# Mutating a minibinder against a Pichiaceae UBC core domain

The target is a UBC core domain-containing protein from Pichiaceae.

Target sequence: MGFGSNRILKELKQFQASDSLQLIPSDDISVQYVDMKVGNNPLYPETYRLRFIIEDDYPFAPPQVQFVGPNKIPIHPHIYSNGHICLNILYDGWSPANSLRTVSLSVQSMLSGNTDGSRPEGDHQYCKSAPKNPLHSKWVFDDDSI

Starting minibinder: NKSLNYRKAKKLADEFEAMTDKEKLENAEEIKDQMSAILLSAAAEDDPDAVEVLEIVQDYLQQVKELRAQQ

The predicted pose of the binder on its target:
Amino acid sequence: MGFGSNRILKELKQFQASDSLQLIPSDDISVQYVDMKVGNNPLYPETYRLRFIIEDDYPFAPPQVQFVGPNKIPIHPHIYSNGHICLNILYDGWSPANSLRTVSLSVQSMLSGNTDGSRPEGDHQYCKSAPKNPLHSKWVFDDDSI
Amino acid sequence: NKSLNYRKAKKLADEFEAMTDKEKLENAEEIKDQMSAILLSAAAEDDPDAVEVLEIVQDYLQQVKELRAQQ
């Protein structure tokens, strides 16, 4: 049980009825979904779904975050076709000050600012051998300050 | 003395449980939307029964998941 009902309620309150981000209630307290609209980028006209798997030590430990079906997985140079996301705040850059909302806003911002409609280099190879838990992937964040 | 949000969620859950399986499947998404709105209101209002509302919603979602798995 690590992630308590009071924390979920606080997170829900942060996601007030919004046109662009909506936290979707789940039957499993440790698994939460956010539906995201990007709005101002023709590359991303759909609604996209993030899945958060909440670790016992959240928010001191990062959640597992990825895009999931049945919604389309957005095409971006930092988003693999299996839905894994190469964004520093999800891994080495995680801070306990983050929340499901702040992560969702960061991912939304990454999509909003993008003009490159390609997958990461090596996407096919990554997806063939990737661990199910993206926290176990060996990410490299070269000159990317995200 | 349960809050209004609790009473709304409970009534909706009771109505769902009284439905046939066919009716449940046909109405599941509409009821989910209603449950979600009640839960969001409970959270936004710092409702004293918000934890109980959350539990009702989670139980509802689990029931729908189990029903769909039978298909």

Every structure and binding outcome here is a computed prediction, and none has been measured in an assay.

## Trial 1

Would K32D/Q58E/K65F likely compromise the binder's hold on the target?

Yes, the predicted hold is far weaker than that of the parent, the best design so far. In the binder's third helix, Gln58 rests against target Asp27 and Lys65 forms a salt bridge with it, while Lys32 in the second helix has no stable partner. The variant has no reliable placement. Removing positive charge and adding acids near an aspartate is plausibly unfavorable, though no mutation is tested alone.

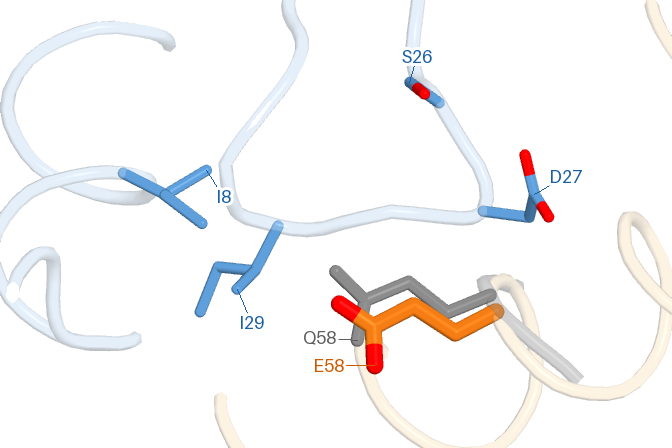
Q58E on the parent's pose near target Ile8, Ser26, Asp27 and Ile29, with the old side chain gray, the new one orange and target residues blue. Throughout, dashed lines are the polar contacts of just the one model drawn; some don't hold up in repeat predictions, and the text doesn't count them.

## Trial 2

Can I order A50V without worrying about losing binding?

No, predicted binding drops sharply. Binder Ala50, in the third helix, sets its methyl group against target Leu9. With valine, the complex cannot be modelled with confidence. Both residues are hydrophobic, so the likely difficulty is space for valine's branched side chain.

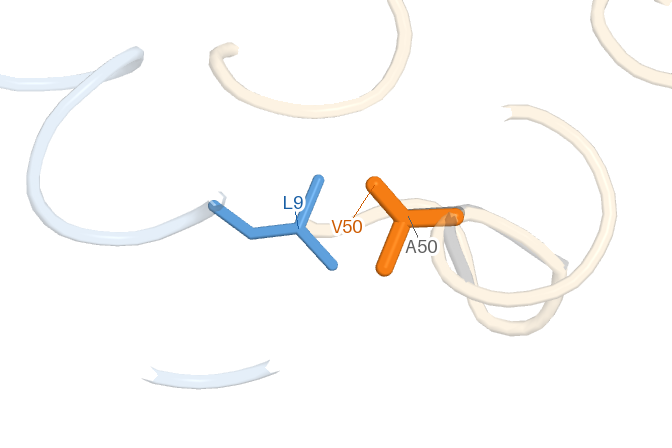
A50V overlaid on the parent's pose, beside target Leu9.

## Trial 3

Gain, loss or no change from D46A?

A large predicted loss. Asp46, in the loop between the binder's second and third helices, makes a salt bridge with target Lys13. Alanine cannot pair with that charge, and no dependable binding arrangement emerges. The aspartate may anchor this end of the interface.

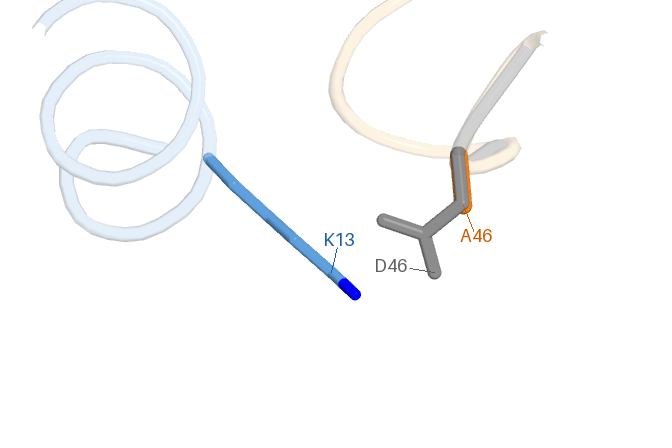
D46A overlaid on the parent's pose, beside target Lys13.

## Trial 4

Would D46E likely loosen the binder's grip?

Yes, the grip is predicted to weaken, though less than with alanine. Glutamate keeps the binder loop's salt bridge to target Lys13 and also lies against that residue, so the contacts do not explain the loss. Perhaps the shorter aspartate better suits the loop's geometry.

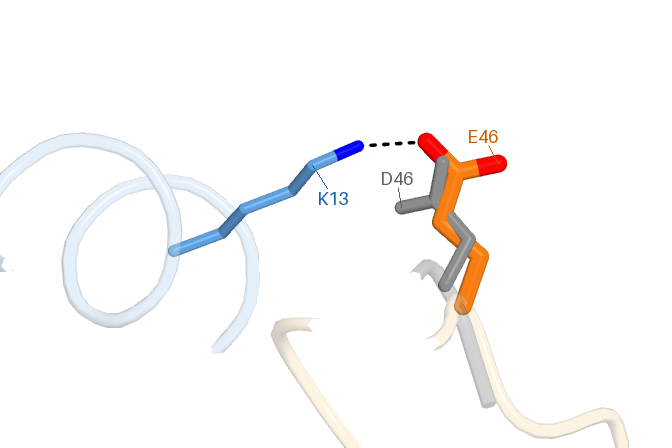
D46E shown with target Lys13.

## Trial 5

Can I order S36A/D46N/K65A and expect to keep binding?

No, binding is expected to fall steeply. Binder Ser36, in the second helix, only grazes target Pro25, but binder Asp46 and Lys65 form salt bridges with target Lys13 and Asp27. Both lose their charges, and the variant's position becomes uncertain. Neutralizing Asp46 could be enough, judging by D46A, but the effects cannot be separated.

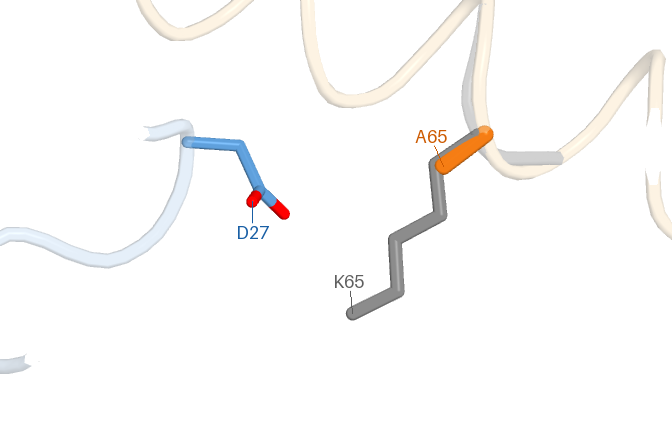
K65A overlaid on the parent's pose, beside target Asp27.

## Trial 6

Gain, loss or no change from L39M/L61I/Q62L?

A heavy loss is predicted. Leu39, in the binder's second helix, meets target Leu12 and Pro25. In its third helix, Leu61 lies along target Pro25, Ser26 and Asp27, and Gln62 brushes Asp27. The variant finds no convincing fit. Reshaping the leucines may spoil their packing, and Leu62 is a poor partner for an acid, but none can be singled out.

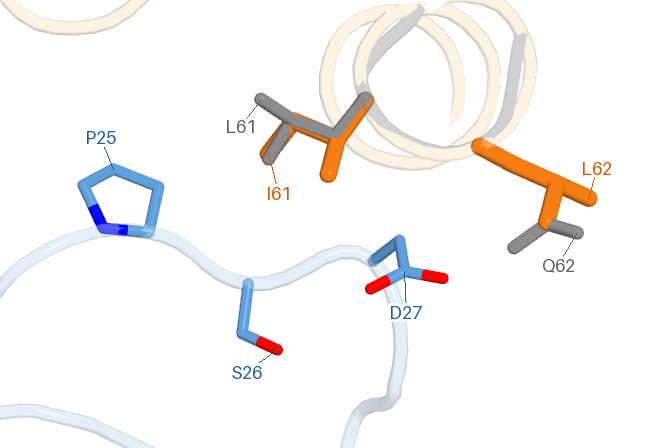
L61I/Q62L overlaid on the parent's pose, near target Pro25, Ser26 and Asp27.

## Trial 7

Would A50T likely compromise the hold on the target?

Yes, the modelled hold is much weaker. The binder's small Ala50 fits against target Leu9, whereas threonine leaves no trustworthy complex. Threonine branches like valine but is polar. Their shared result suggests that size or branching matters more here than polarity.

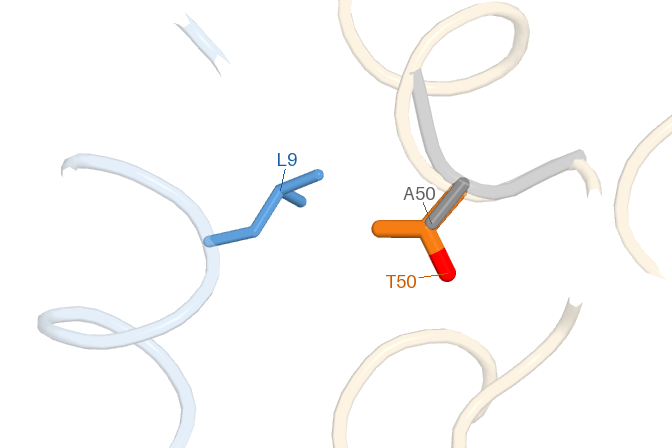
A50T overlaid on the parent's pose, beside target Leu9.

## Trial 8

Is A50I safe to order without losing binding?

No, predicted binding falls a long way. The binder adopts a different pose, in which Ile50 lightly touches target Ala97 instead of meeting target Leu9 as alanine does. This again suggests little room at the original site, although branched residues also favor helices less than alanine does.

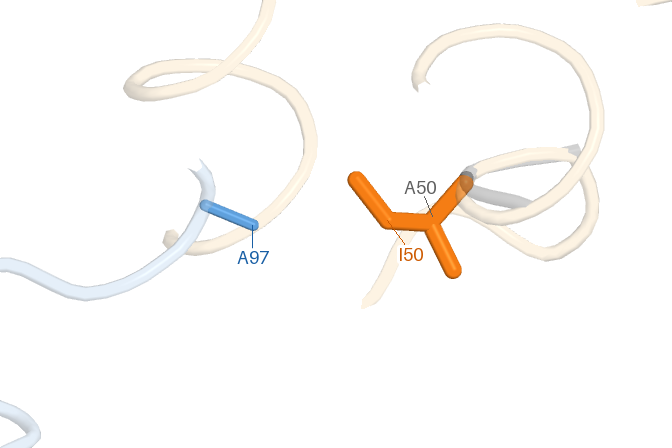
A50I near target Ala97, with the parent laid onto the new pose.

## Trial 9

Gain, loss or no change from V57M?

A predicted loss. Val57, in the binder's third helix, has only a glancing contact with target Pro25. Methionine is longer and more flexible, yet makes no lasting contact with the target. Such a small difference hardly explains the result, and the cause may lie in the binder's own packing.

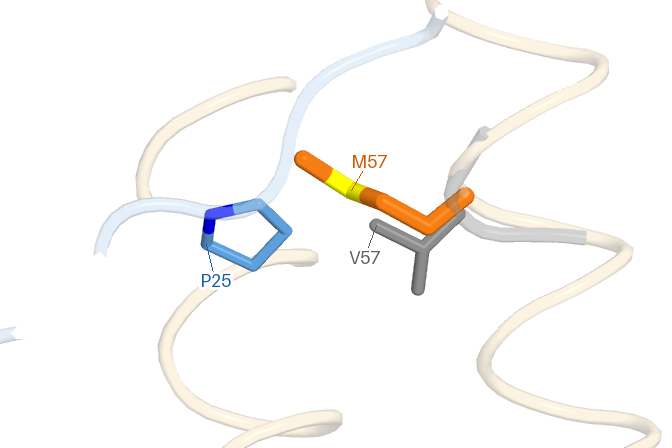
V57M shown with target Pro25.

## Trial 10

Would Q58V likely weaken the binder's hold?

Unlikely; the predicted hold stays about the same. Valine in the binder's third helix rests against target Asp27, as glutamine does, so the amide seems dispensable. Binder Leu40 gains contact with target Leu12, and binder Gln62 settles against Asp27 and hydrogen-bonds to its backbone. These additions bring no net advantage, and the parent keeps Gln58.

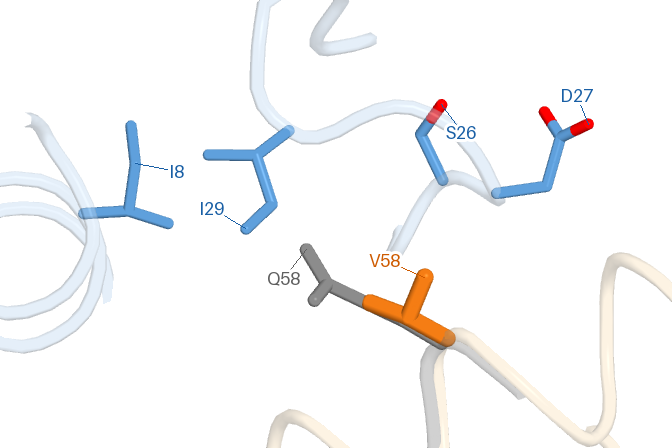
Q58V shown with target Ile8, Ser26, Asp27 and Ile29.

## Trial 11

Can I order K24R/D33E/Q34E without worrying about losing binding?

Yes, binding is predicted to improve, and this variant becomes the parent. All three positions lie in the binder's second helix, and none steadily touches the target before or after. Instead, the pose shifts. Binder Lys32 takes over from Lys65 in the salt bridge to target Asp27, and binder Leu40 reaches target Leu12.

There are costs: binder Val51 leaves target Ser5, binder Leu61 leaves target Ser26, and binder Glu29 comes close to the similarly charged Asp27. The benefit appears indirect, and this trial cannot assign it to one mutation.

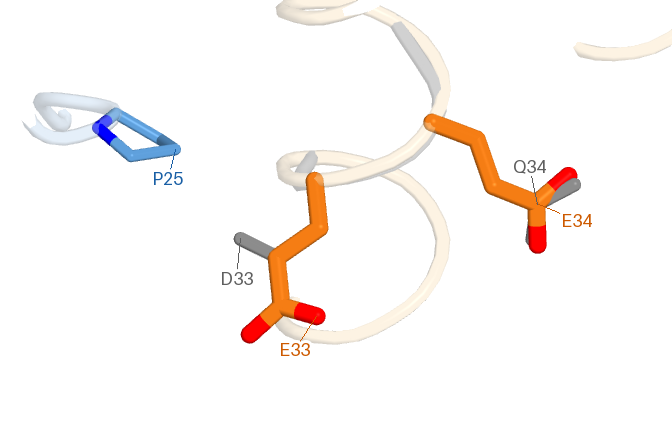
D33E/Q34E near target Pro25, with the previous parent laid onto the new pose.

## Trial 12

Gain, loss or no change from L40P/D46P/A50E?

A large computed loss. Binder Leu40 contacts target Leu12, binder Asp46 leans on target Lys13 and pairs with its charge, and binder Ala50 meets target Leu9. The variant cannot be placed reliably. Each mutation is a plausible cause: Pro40 may disrupt the second helix, Pro46 removes the loop's acid, and Glu50 brings bulk and charge to a hydrophobic contact.

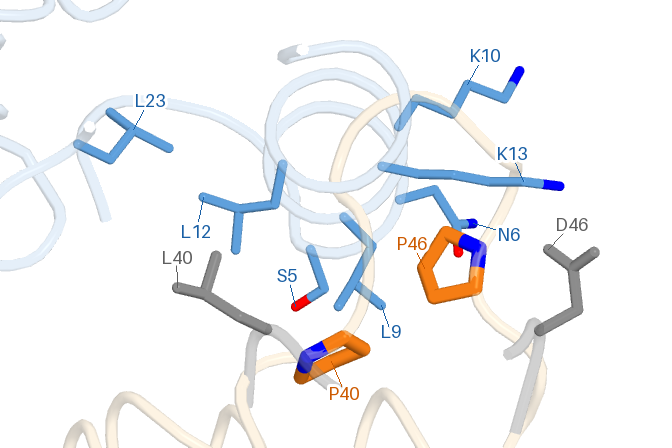
L40P/D46P overlaid on the parent's pose, near target Ser5, Asn6, Leu9, Lys10, Leu12, Lys13 and Leu23.

## Trial 13

Would L54H likely compromise the binder's grip?

Yes, severely, according to the prediction. Leu54, in the binder's third helix, nestles against target Ser5 and Ile29. With histidine, no well-defined complex appears. A flat, polar ring is probably a poor substitute for an aliphatic side chain next to that isoleucine.

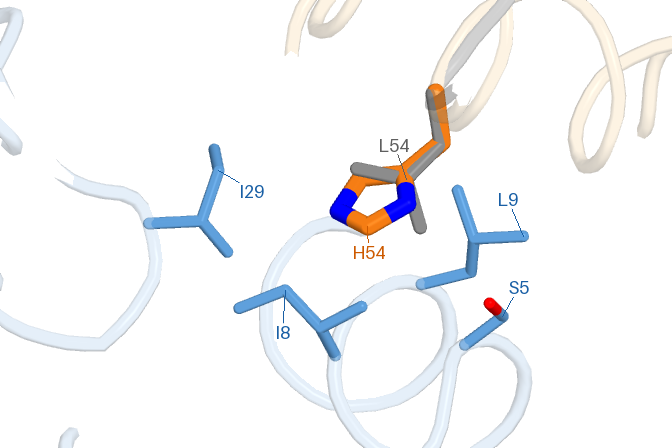
L54H overlaid on the parent's pose, near target Ser5, Ile8, Leu9 and Ile29.

## Trial 14

Can I order E29K/K32R/A50L and count on keeping binding?

No, expected binding drops sharply. Binder Glu29 sits near the negative charge of target Asp27, binder Lys32 pairs with that charge, and binder Ala50 touches target Leu9. The variant's placement is unresolved. Lys29 and Arg32 look chemically suited to an aspartate, but any benefit could be masked by Leu50, since every larger residue tried alone at that position is predicted to do badly.

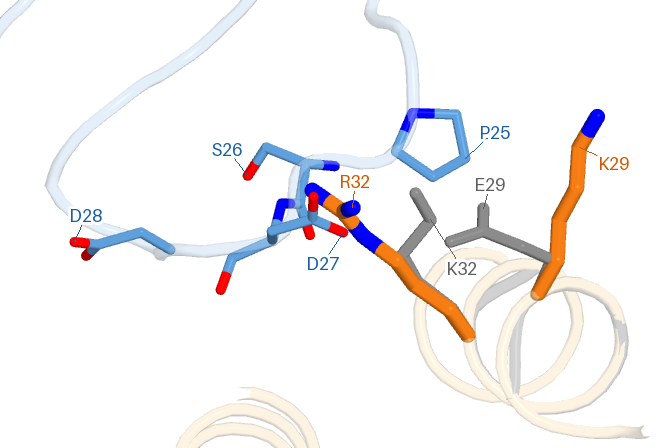
E29K/K32R overlaid on the parent's pose, near target Pro25, Ser26, Asp27 and Asp28.

## Trial 15

Gain, loss or no change from E33Q?

Essentially no predicted change. Glu33, in the binder's second helix, has no persistent target contact, while glutamine rests against target Pro25. The two have similar lengths, so a negative charge appears unnecessary here. The added contact brings no clear benefit, and the parent retains Glu33.

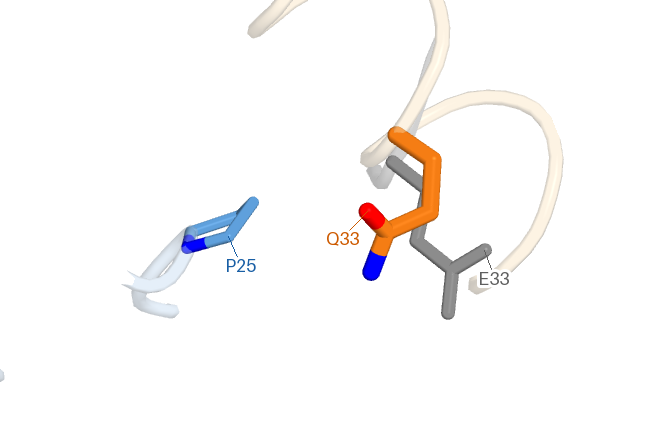
E33Q shown with target Pro25.

## Trial 16

Would K32M/A43S/A50P likely compromise the hold on the target?

Yes, the computed hold is far weaker. Binder Lys32 bridges to target Asp27, binder Ala43 in the second helix tucks against target Leu9, Leu12 and Lys13, and binder Ala50 meets Leu9. No credible arrangement remains. Methionine removes a charge, serine adds polarity beside leucines, and proline may distort the third helix; any of these could contribute.

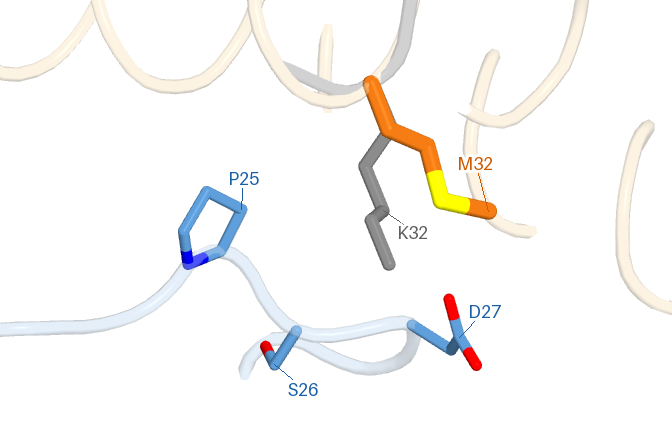
K32M overlaid on the parent's pose, near target Pro25, Ser26 and Asp27.

## Trial 17

Can I order E33D without worrying about losing binding?

No, a large drop is predicted. Neither acid at binder position 33 holds a target contact, but restoring the starting aspartate has effects elsewhere. Binder Lys32 loses its salt bridge to target Asp27, binder Ala43 parts from target Lys13, and binder Leu54 leaves target Ile29.

Glutamate and glutamine are both longer and more helix-friendly than aspartate, which may help position the second helix. This reversal suggests that D33E contributes to the predicted gain in trial 11.

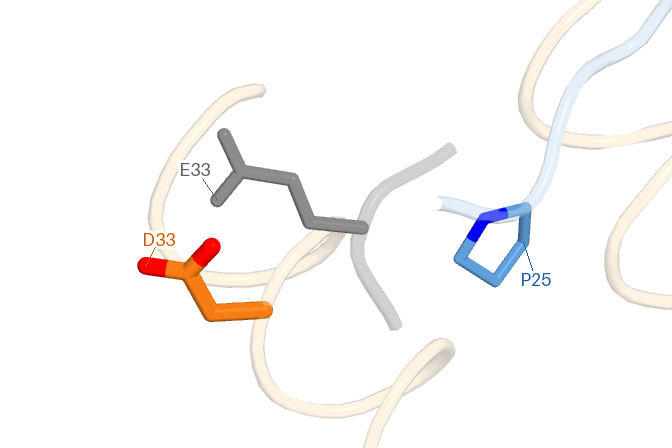
E33D shown with target Pro25.

## Trial 18

Gain, loss or no change from E33D/L39V/L61I?

A steep predicted loss. Binder Glu33 has no regular target partner, binder Leu39 contacts target Leu12, and binder Leu61 now lies along target Asp27, Asp28 and Ile29. The variant yields no dependable pose. Valine shortens one side chain and isoleucine reshapes another, but E33D alone is already very costly, so their effects remain unknown.

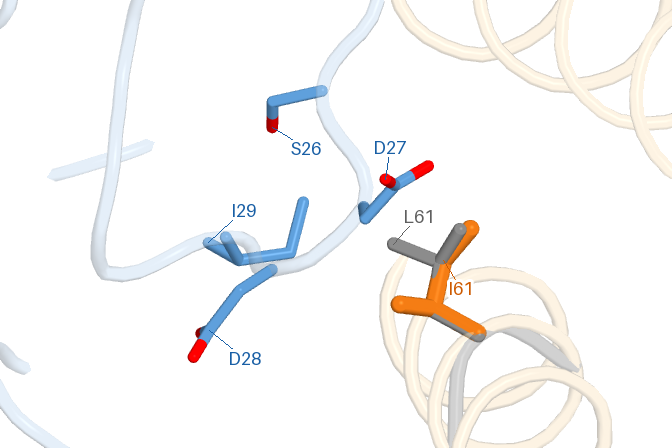
L61I overlaid on the parent's pose, near target Ser26, Asp27, Asp28 and Ile29.

## Trial 19

Would S36H likely compromise the binder's hold?

Unlikely; the hold is predicted to tighten, and the mutation is kept. In the parent, Ser36 of the binder's second helix lies against target Pro25. Histidine preserves that contact and also reaches Leu23 on a target strand. Its ring probably covers nonpolar surface that serine is too small to reach.

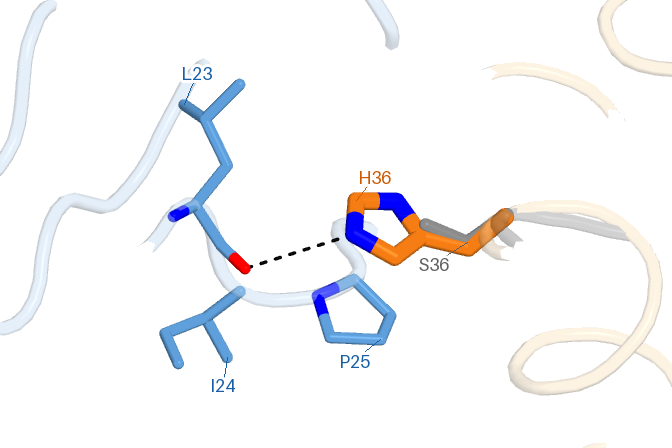
S36H shown with target Leu23, Ile24 and Pro25.

## What this target wants from a binder

The best design carries K24R/D33E/Q34E/S36H. Its interface is modelled with confidence, and its predicted binding is far better than that of the starting design.

Final minibinder: NKSLNYRKAKKLADEFEAMTDKERLENAEEIKEEMHAILLSAAAEDDPDAVEVLEIVQDYLQQVKELRAQQ

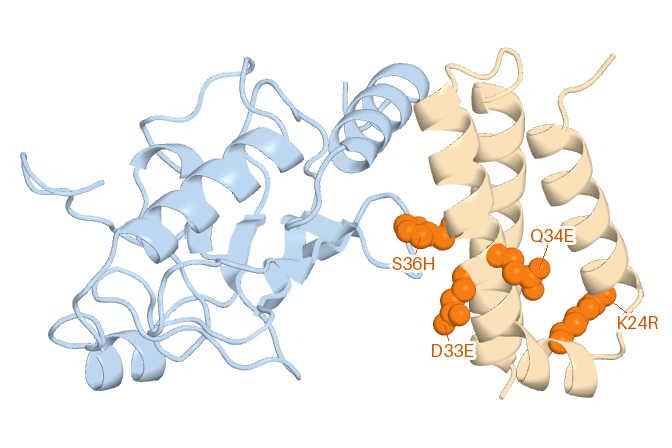
The final complex, with the target pale blue, the binder pale orange and side chains that differ from the start as orange spheres.

The predictions favor a close fit against the target helix that carries Leu9 and Leu12. Binder Ala50 should stay small beside Leu9, and binder Leu54 is best kept aliphatic against target Ser5, Ile8 and Ile29. Binder Leu39, Leu40 and Ala43 cover target Leu12, although they are only tested in combinations, and binder Ala44 meets target Gln16.

Salt bridges flank this patch. Target Lys13 favors an acid at binder position 46, with aspartate preferred to glutamate, and target Asp27 pairs with binder Lys32. Binder Glu29 remains near Asp27, and whether relieving that like-charge pairing would help is unsettled. Binder Gln58 and Leu61 lie against target Ile29, with Leu61 also touching Asp27.

Along the binder's second helix, the predictions favor histidine at 36 to span target Leu23 and Pro25, and glutamate or glutamine at 33, apparently to support the pose. They argue against aspartate at binder position 33, removing the charge at 46, enlarging or branching 50, histidine at 54 and methionine at 57.